Biochemist: The target is a deazaflavin-dependent oxidoreductase of the nitroreductase family, from Actinomycetes: MPANSAERNERIIASFRSHGGDVPLENFGKRLILLHHCGNVSGREYVTPLVALRDDEDTWFIAASAGGTERHPAWYLNLTARPRTTIETPDGVESVSVIDLDEPERSQAWAKFESPLHNVEHANFRSYQERTSRTIPVVALRRATEVPS

The starting design is a 75-residue minibinder: SRRARLFERYQELDEQHELLLFIIEKYEKGYTLAQIAQMVPKSAKPLVKTAADLEEAKRMFKAIEREMLEIEKQL

Modelled complex:
Amino acid sequence: MPANSAERNERIIASFRSHGGDVPLENFGKRLILLHHCGNVSGREYVTPLVALRDDEDTWFIAASAGGTERHPAWYLNLTARPRTTIETPDGVESVSVIDLDEPERSQAWAKFESPLHNVEHANFRSYQERTSRTIPVVALRRATEVPS
Amino acid sequence: SRRARLFERYQELDEQHELLLFIIEKYEKGYTLAQIAQMVPKSAKPLVKTAADLEEAKRMFKAIEREMLEIEKQL
């Protein structure tokens, strides 16, 4: 029986944590991060596996594509309401600052997601943009030089 | 605060949005309501029962998206 998306995410997270960030399921390899984000009211912690593209040693891009649906995912709203969060990467846990990209940087980063060099079998970012009228946000996560307060 | 309540509501809708997408996909593959209900946690079973067929699930999915849009406009 196919699993719902919550169960699938739990399997991805378990694989990530057990294998140093390598997720052979769906051929993700080491392309994922685990984004930690927190509900603004509840304080409830959420962990969401996402494809991340490295811009450099200190910067990751993630895209709020939501499979090309017409609404932003809740993680995007949760994430951008705060200046910092934590990610798990194949190289370890990182404290990062959160930058919701403005134009033209958003478009430049988005073009990287659409590039065939960065597409993964189960994350077809060009088709996601074709399916929706919303501009898909891209968030830059930059390695923090200090421990977040 | 009103803003805080909007974020909380949006989170609830997003969870329902994901569940309804799953339900729709299962109906499209020919699963019955009873079979779909067995694939989800106990807390999700009432939503499955409310989305009693494919057309109702699709209507609910679109209604969720409309409400999410209205919240986005207020945030």

How does it sit?

Structural biologist: All the structures and binding effects here are computed, not measured. On the binder's first helix, Phe7 lies against target Asn40 and Leu77, while Tyr10, Gln11 and Asp14 hydrogen-bond to the target's His72 backbone, Asn78 and Ala74 backbone, respectively. On its fourth helix, Glu65, Met68 and Leu69 gather around target Arg71, which forms a salt bridge with binder Glu72.

Biochemist: What do the binder mutations Y10Q and P41T do?

Structural biologist: Computed binding goes down sharply, so the starting design remains the parent, the one we build on. Binder Tyr10 rests on target Ala74 and Leu77 besides bonding to His72, whereas binder Pro41 only grazes target Asn4. The variant cannot be placed reliably. Losing the aromatic ring is a plausible cause, though neither mutation is tested alone.

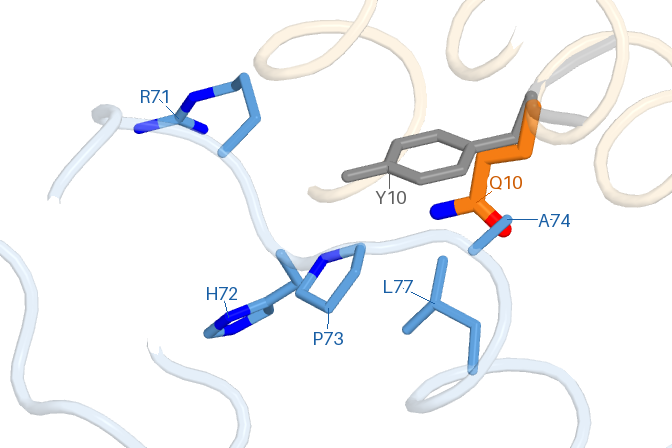
Y10Q laid onto the parent's pose near target His72, Ala74 and Leu77, with the old side chain gray, the new one orange and target residues blue. Throughout, dashed lines are the polar contacts of just the one model drawn; the description keeps to bonds found in a majority of the models.

Biochemist: What about F7L, Q11E and F22Y?

Structural biologist: That variant comes out ahead in the prediction and becomes the parent. Binder Leu7 keeps target Asn40 but gives up Leu77, binder Glu11 loses the hydrogen bond to target Asn78, and binder Tyr22 has no lasting partner. Target Arg71, however, trades its salt bridge with binder Glu72 for one with Asp14 and a hydrogen bond with His17. That rearrangement may outweigh the local losses.

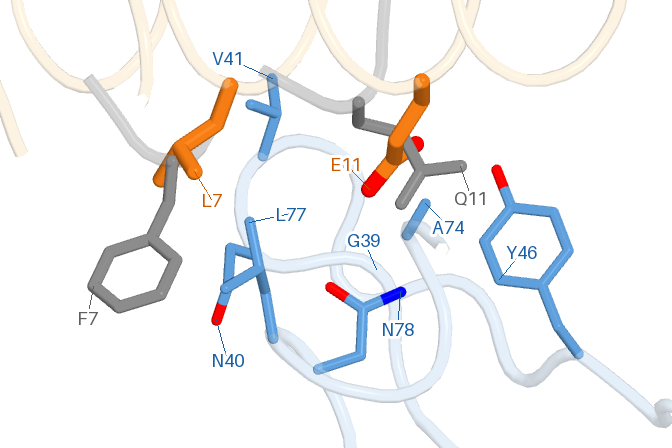
Q11E and F7L beside target Asn40, Tyr46, Leu77 and Asn78.

Biochemist: And M39I, E72V and L75Q?

Structural biologist: Predicted affinity falls steeply, and the parent stays. Binder Glu72 now leans on target His72 and hydrogen-bonds to its backbone, while binder Met39 and Leu75 only brush the target. No dependable pose emerges, perhaps partly because a valine side chain cannot make that bond.

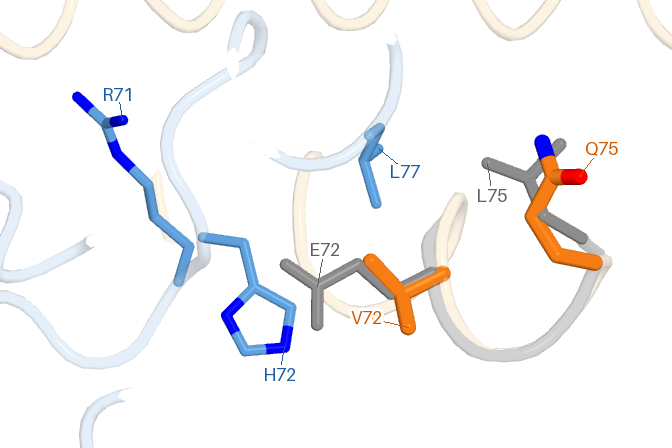
E72V and L75Q laid onto the parent's pose, with target Arg71, His72 and Leu77.

Biochemist: How does F61Q fare alone?

Structural biologist: It is predicted to bind far worse and is dropped. Binder Phe61 sits against target Thr69, and with glutamine the binder's placement becomes uncertain. I infer that the ring supplies a nonpolar surface for the threonine's methyl group, or supports the binder's own fold.

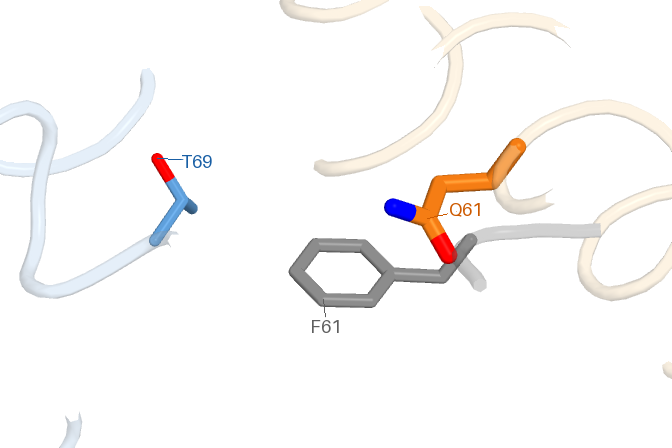
F61Q next to target Thr69.

Biochemist: What about F61W with L69R and E72R?

Structural biologist: Together they are predicted to diminish binding greatly, so none is kept. The parent's Phe61, Leu69 and Glu72 cover the target loop from Thr69 to His72. There is no trustworthy new pose, but arginines could repel target Arg71, and tryptophan may be too bulky.

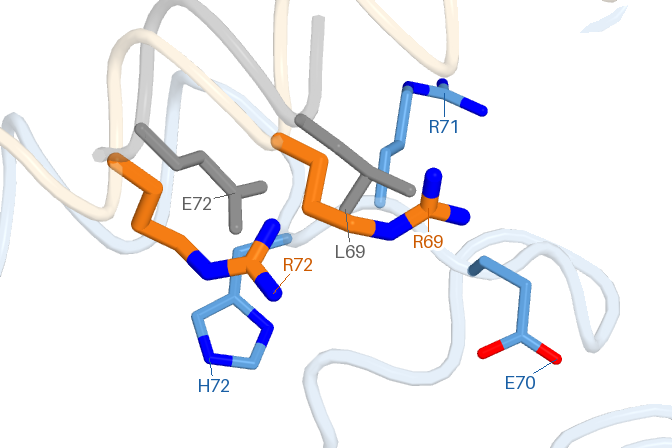
E72R and L69R beside target Glu70, Arg71 and His72.

Biochemist: And L7F, Y22T and L69E?

Structural biologist: This variant comes out behind in the prediction, leaving the parent in place. Binder Phe7 regains target Leu77, and binder Thr22 skims target Ala3. Binder Glu69 retains target Arg71 but loses leucine's contact with Glu70. Arg71 also returns to binder Glu72, abandoning Asp14 and His17, which again suggests it is better held by the first helix.

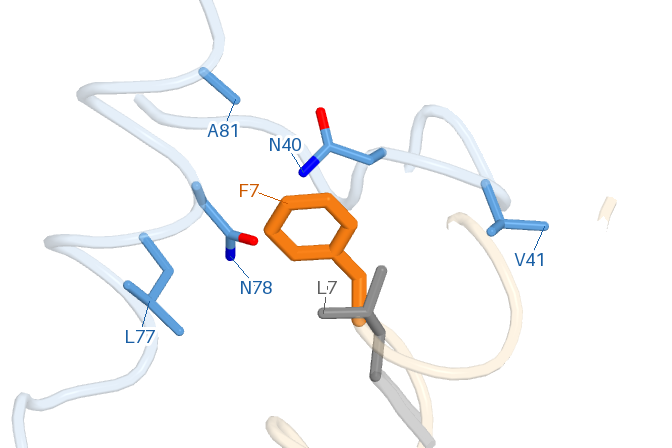
L7F among target Asn40, Val41 and Leu77.

Biochemist: What happens with A4G and E56K?

Structural biologist: Predicted affinity rises a great deal, and both are carried forward. Their own contacts don't explain it: binder Gly4, like alanine, only grazes target Val41, and binder position 56 has no regular target partner before or after. Elsewhere, binder Glu11 settles against target Tyr46, and binder Glu25 gains a salt bridge with target Arg131, so the effect may be indirect.

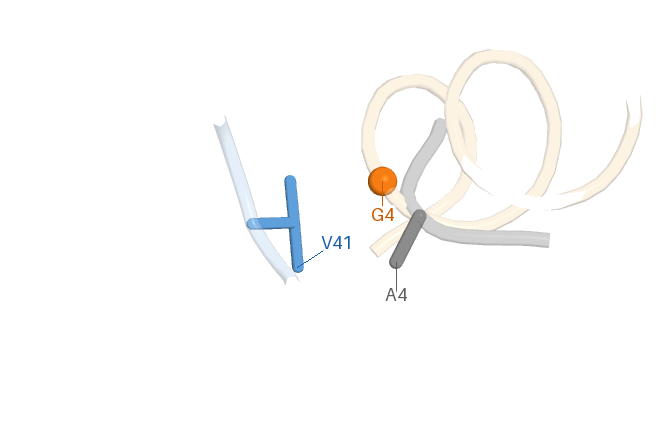
A4G near target Val41.

Biochemist: How about E11Y and E65Y?

Structural biologist: Computed binding drops far below the parent's, so both glutamates stay. Binder Glu11 hydrogen-bonds to target Tyr46, and binder Glu65 to the backbone of target Glu70. The variant has no clear placement; large, neutral rings may fit poorly where carboxylates accept hydrogen bonds.

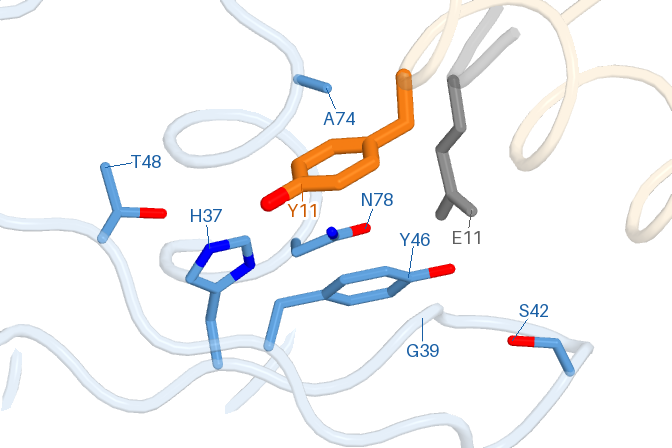
E11Y with target Tyr46, Asn78 and their neighbors.

Biochemist: And D14S, E15R and E25Q?

Structural biologist: They are predicted to bind much worse and are discarded. Binder Asp14 and Glu25 pair with target Arg71 and Arg131, respectively, while binder Glu15 has no persistent contact. The new contacts are uncertain, but neutral serine and glutamine cannot preserve those salt bridges, a likely cost.

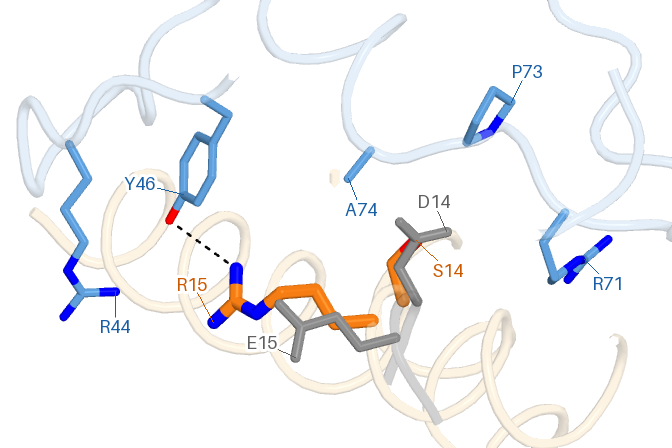
D14S and E15R near target Tyr46, Arg71 and Ala74.

Biochemist: What does L69V do by itself?

Structural biologist: Predicted affinity falls, and leucine is retained. Binder Val69 still meets target Glu70 and Arg71. Binder Glu65 picks up target Thr69, but binder Glu11 no longer nestles against target Tyr46. The shorter, beta-branched valine may seat the binder differently, and it generally suits a helix less well.

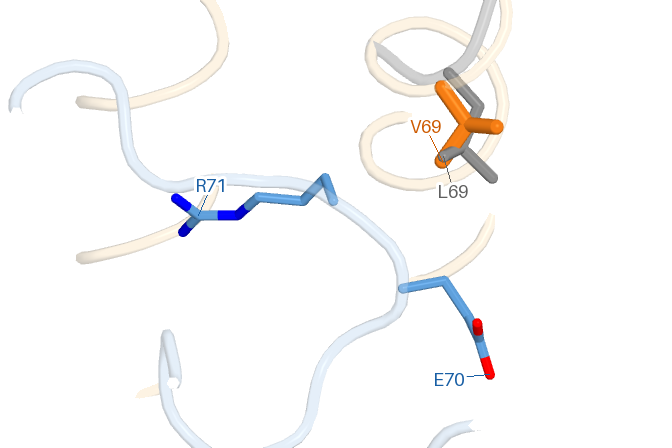
L69V beside target Glu70 and Arg71.

Biochemist: And E65T with L69D?

Structural biologist: That pair lands far behind in the prediction and is not kept. Binder Glu65 and Leu69 both lie against target Glu70 in the parent, while the variant finds no convincing pose. Threonine may be too short for Glu65's hydrogen bond, and aspartate puts negative charge near the target's glutamate.

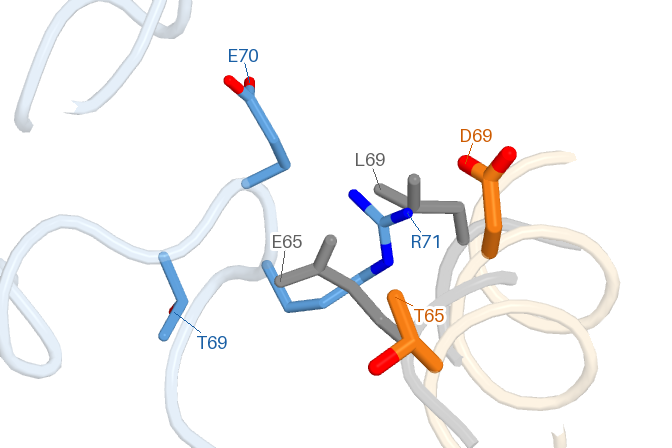
E65T and L69D with target Thr69, Glu70 and Arg71.

Biochemist: What about Y22L, M39R and E72Q?

Structural biologist: Computed binding goes down a long way, so the parent stands. Binder Gln72 preserves the contacts with target His72, and binder Leu22 loses only a faint touch on target Pro2. Binder Arg39, though, loses methionine's packing with target Pro2 and its backbone hydrogen bond to Ala3. The bridge from binder Glu25 to target Arg131 also goes. Those losses seem the likelier explanation.

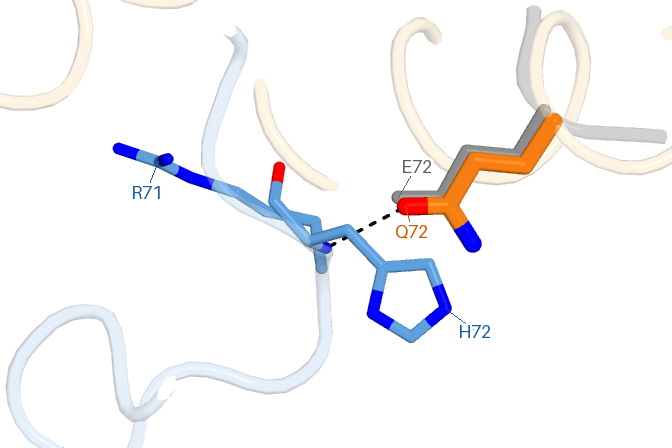
E72Q beside target Arg71 and His72.

Biochemist: How does L21N fare?

Structural biologist: It is predicted to boost binding and joins the parent. Binder Leu21 only skims target Ala66, Gly67 and Thr69, whereas asparagine fits against Thr69 and hydrogen-bonds to target Arg131. A small amide seems to suit this polar patch. Binder Glu15 also gains contact with target Asn4 and backbone hydrogen bonding to Ser5.

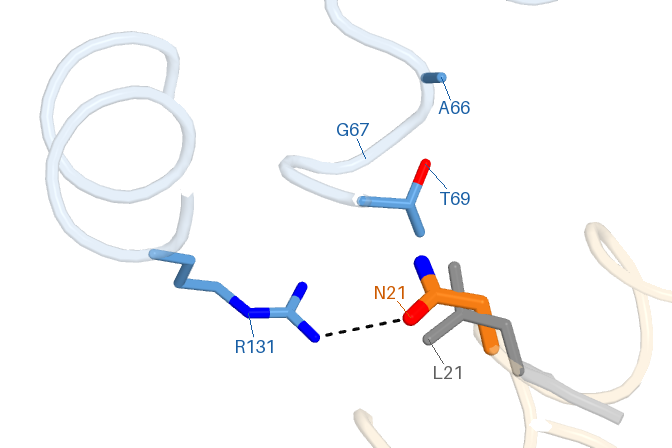
L21N among target Ala66, Gly67, Thr69 and Arg131.

Biochemist: What about E15Y, L19M and L75K?

Structural biologist: Predicted affinity falls heavily, and they are set aside. The binder shifts: its residues 15 and 19 leave the target's N-terminal stretch, with Tyr15 reaching target Arg71, His72 and Leu77, and Met19 the latter two. Binder Lys75 loses leucine's light touch on target Leu77, and binder Glu18 its bond to target Ser5. The new contacts apparently don't repay those lost.

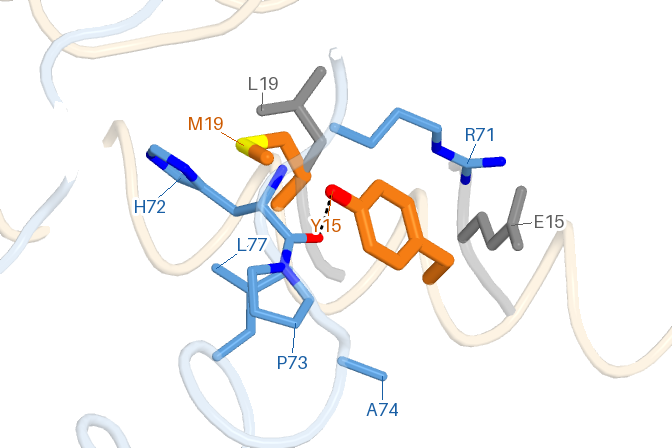
E15Y and L19M near target Arg71, His72 and Leu77, with the old binder laid onto the new pose.

Biochemist: And H17R, E18Q and Y22R?

Structural biologist: The variant is predicted to bind far worse, so the parent is unchanged. Binder His17, Glu18 and Tyr22 hydrogen-bond to target Arg71, Ser5 and Glu26, respectively, and Tyr22 also lies along target Arg8. Without a reliable pose, I can only suspect that the added arginines repel the target's own.

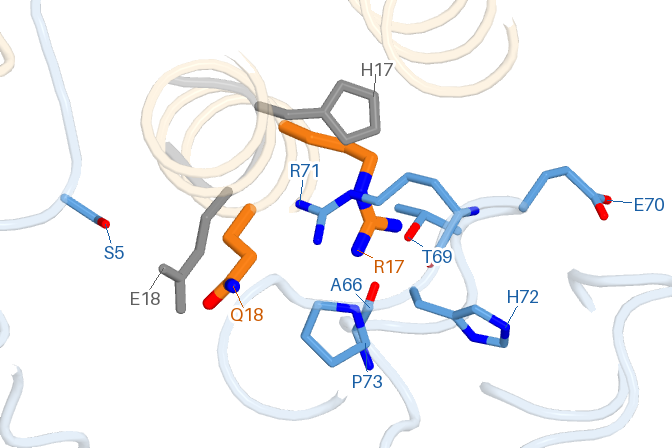
H17R and E18Q laid onto the parent's pose near target Ser5, Thr69 and Arg71.

Biochemist: What do S1H, L47K and L69E do?

Structural biologist: They are predicted to diminish binding severely, and none carries forward. Binder positions 1 and 47 lose marginal contacts, binder Glu69 lets go of target Glu70, and the pose moves. Target Arg71 switches its salt bridge from binder Asp14 to Glu72, as in the earlier variant containing L69E. An extra acid may draw it toward the fourth helix, though L69E is never isolated.

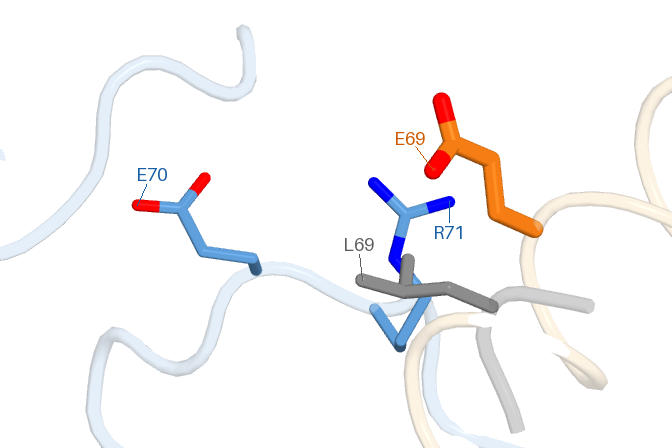
L69E beside target Glu70 and Arg71.

Biochemist: How about E8D, Y10R and L19M?

Structural biologist: Computed binding plunges, and the parent stays. Binder Glu8 hardly meets target Ser42, but binder Leu19 covers target Ala3 and Asn4, and binder Tyr10 nests among target His72, Ala74 and Leu77. The variant's placement is unresolved. As with glutamine, arginine probably cannot replace that ring, although the other mutations may contribute.

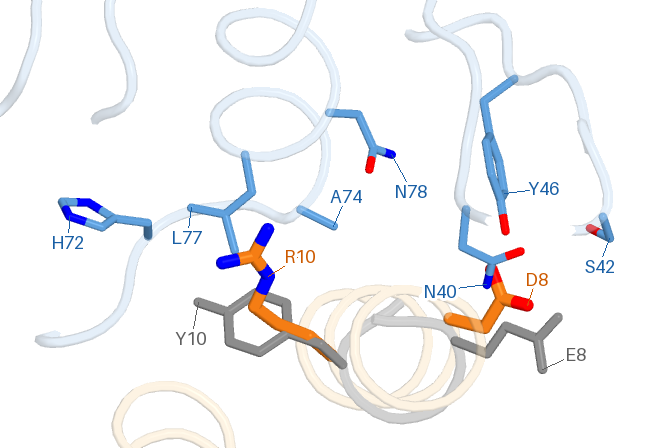
Y10R and E8D laid onto the parent's pose near target Ser42, His72, Ala74 and Leu77.

Biochemist: And F61H with L75G?

Structural biologist: The pair comes out far behind in the prediction and is rejected. Binder Phe61 rests on target Thr69, while binder Leu75 just brushes target Leu77. No credible pose results. Histidine may be too polar, consistent with F61Q, though glycine could also loosen the binder's end.

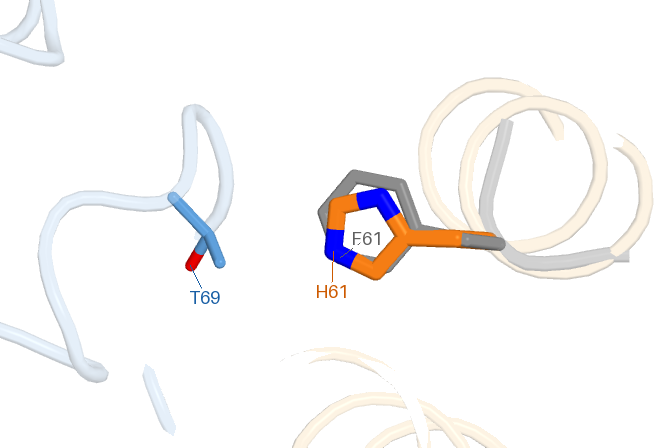
F61H laid onto the parent's pose beside target Thr69.

Biochemist: Which design is best overall?

Structural biologist: The one carrying A4G, F7L, Q11E, L21N, F22Y and E56K. It has a confidently modelled interface and is predicted to bind far better than the start: SRRGRLLERYEELDEQHELLNYIIEKYEKGYTLAQIAQMVPKSAKPLVKTAADLEKAKRMFKAIEREMLEIEKQL

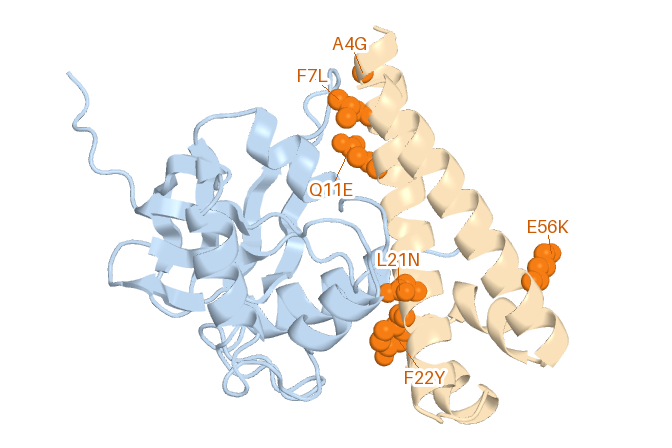
The final complex, with the target pale blue, the binder pale orange and side chains that differ from the start as orange spheres.

Biochemist: So what does this target want from a binder?

Structural biologist: The predictions favor a binder that holds the target's Thr69 to His72 loop with its first and fourth helices. On the first, they favor aromatic Tyr10 against target Ala74 and Leu77, acidic Asp14 and polar His17 for target Arg71, and a small amide at 21 with an acid at 25 for target Arg131. Binder Glu11 hydrogen-bonds to target Tyr46 and Asn78, while binder Glu15, Glu18, Leu19 and Tyr22 engage the target's N-terminal stretch.

On the binder's fourth helix, they favor nonpolar Phe61 and Leu69, with Glu65 and Glu72 accepting hydrogen bonds from the target's backbone. Single mutations support the choices at binder positions 21, 61 and 69; the rest is inferred from contacts and grouped changes. The predictions argue against a polar residue at 61, a shorter or charged one at 69, replacing Tyr10, removing the salt-bridging acids, or adding positive charge opposite the target's arginines.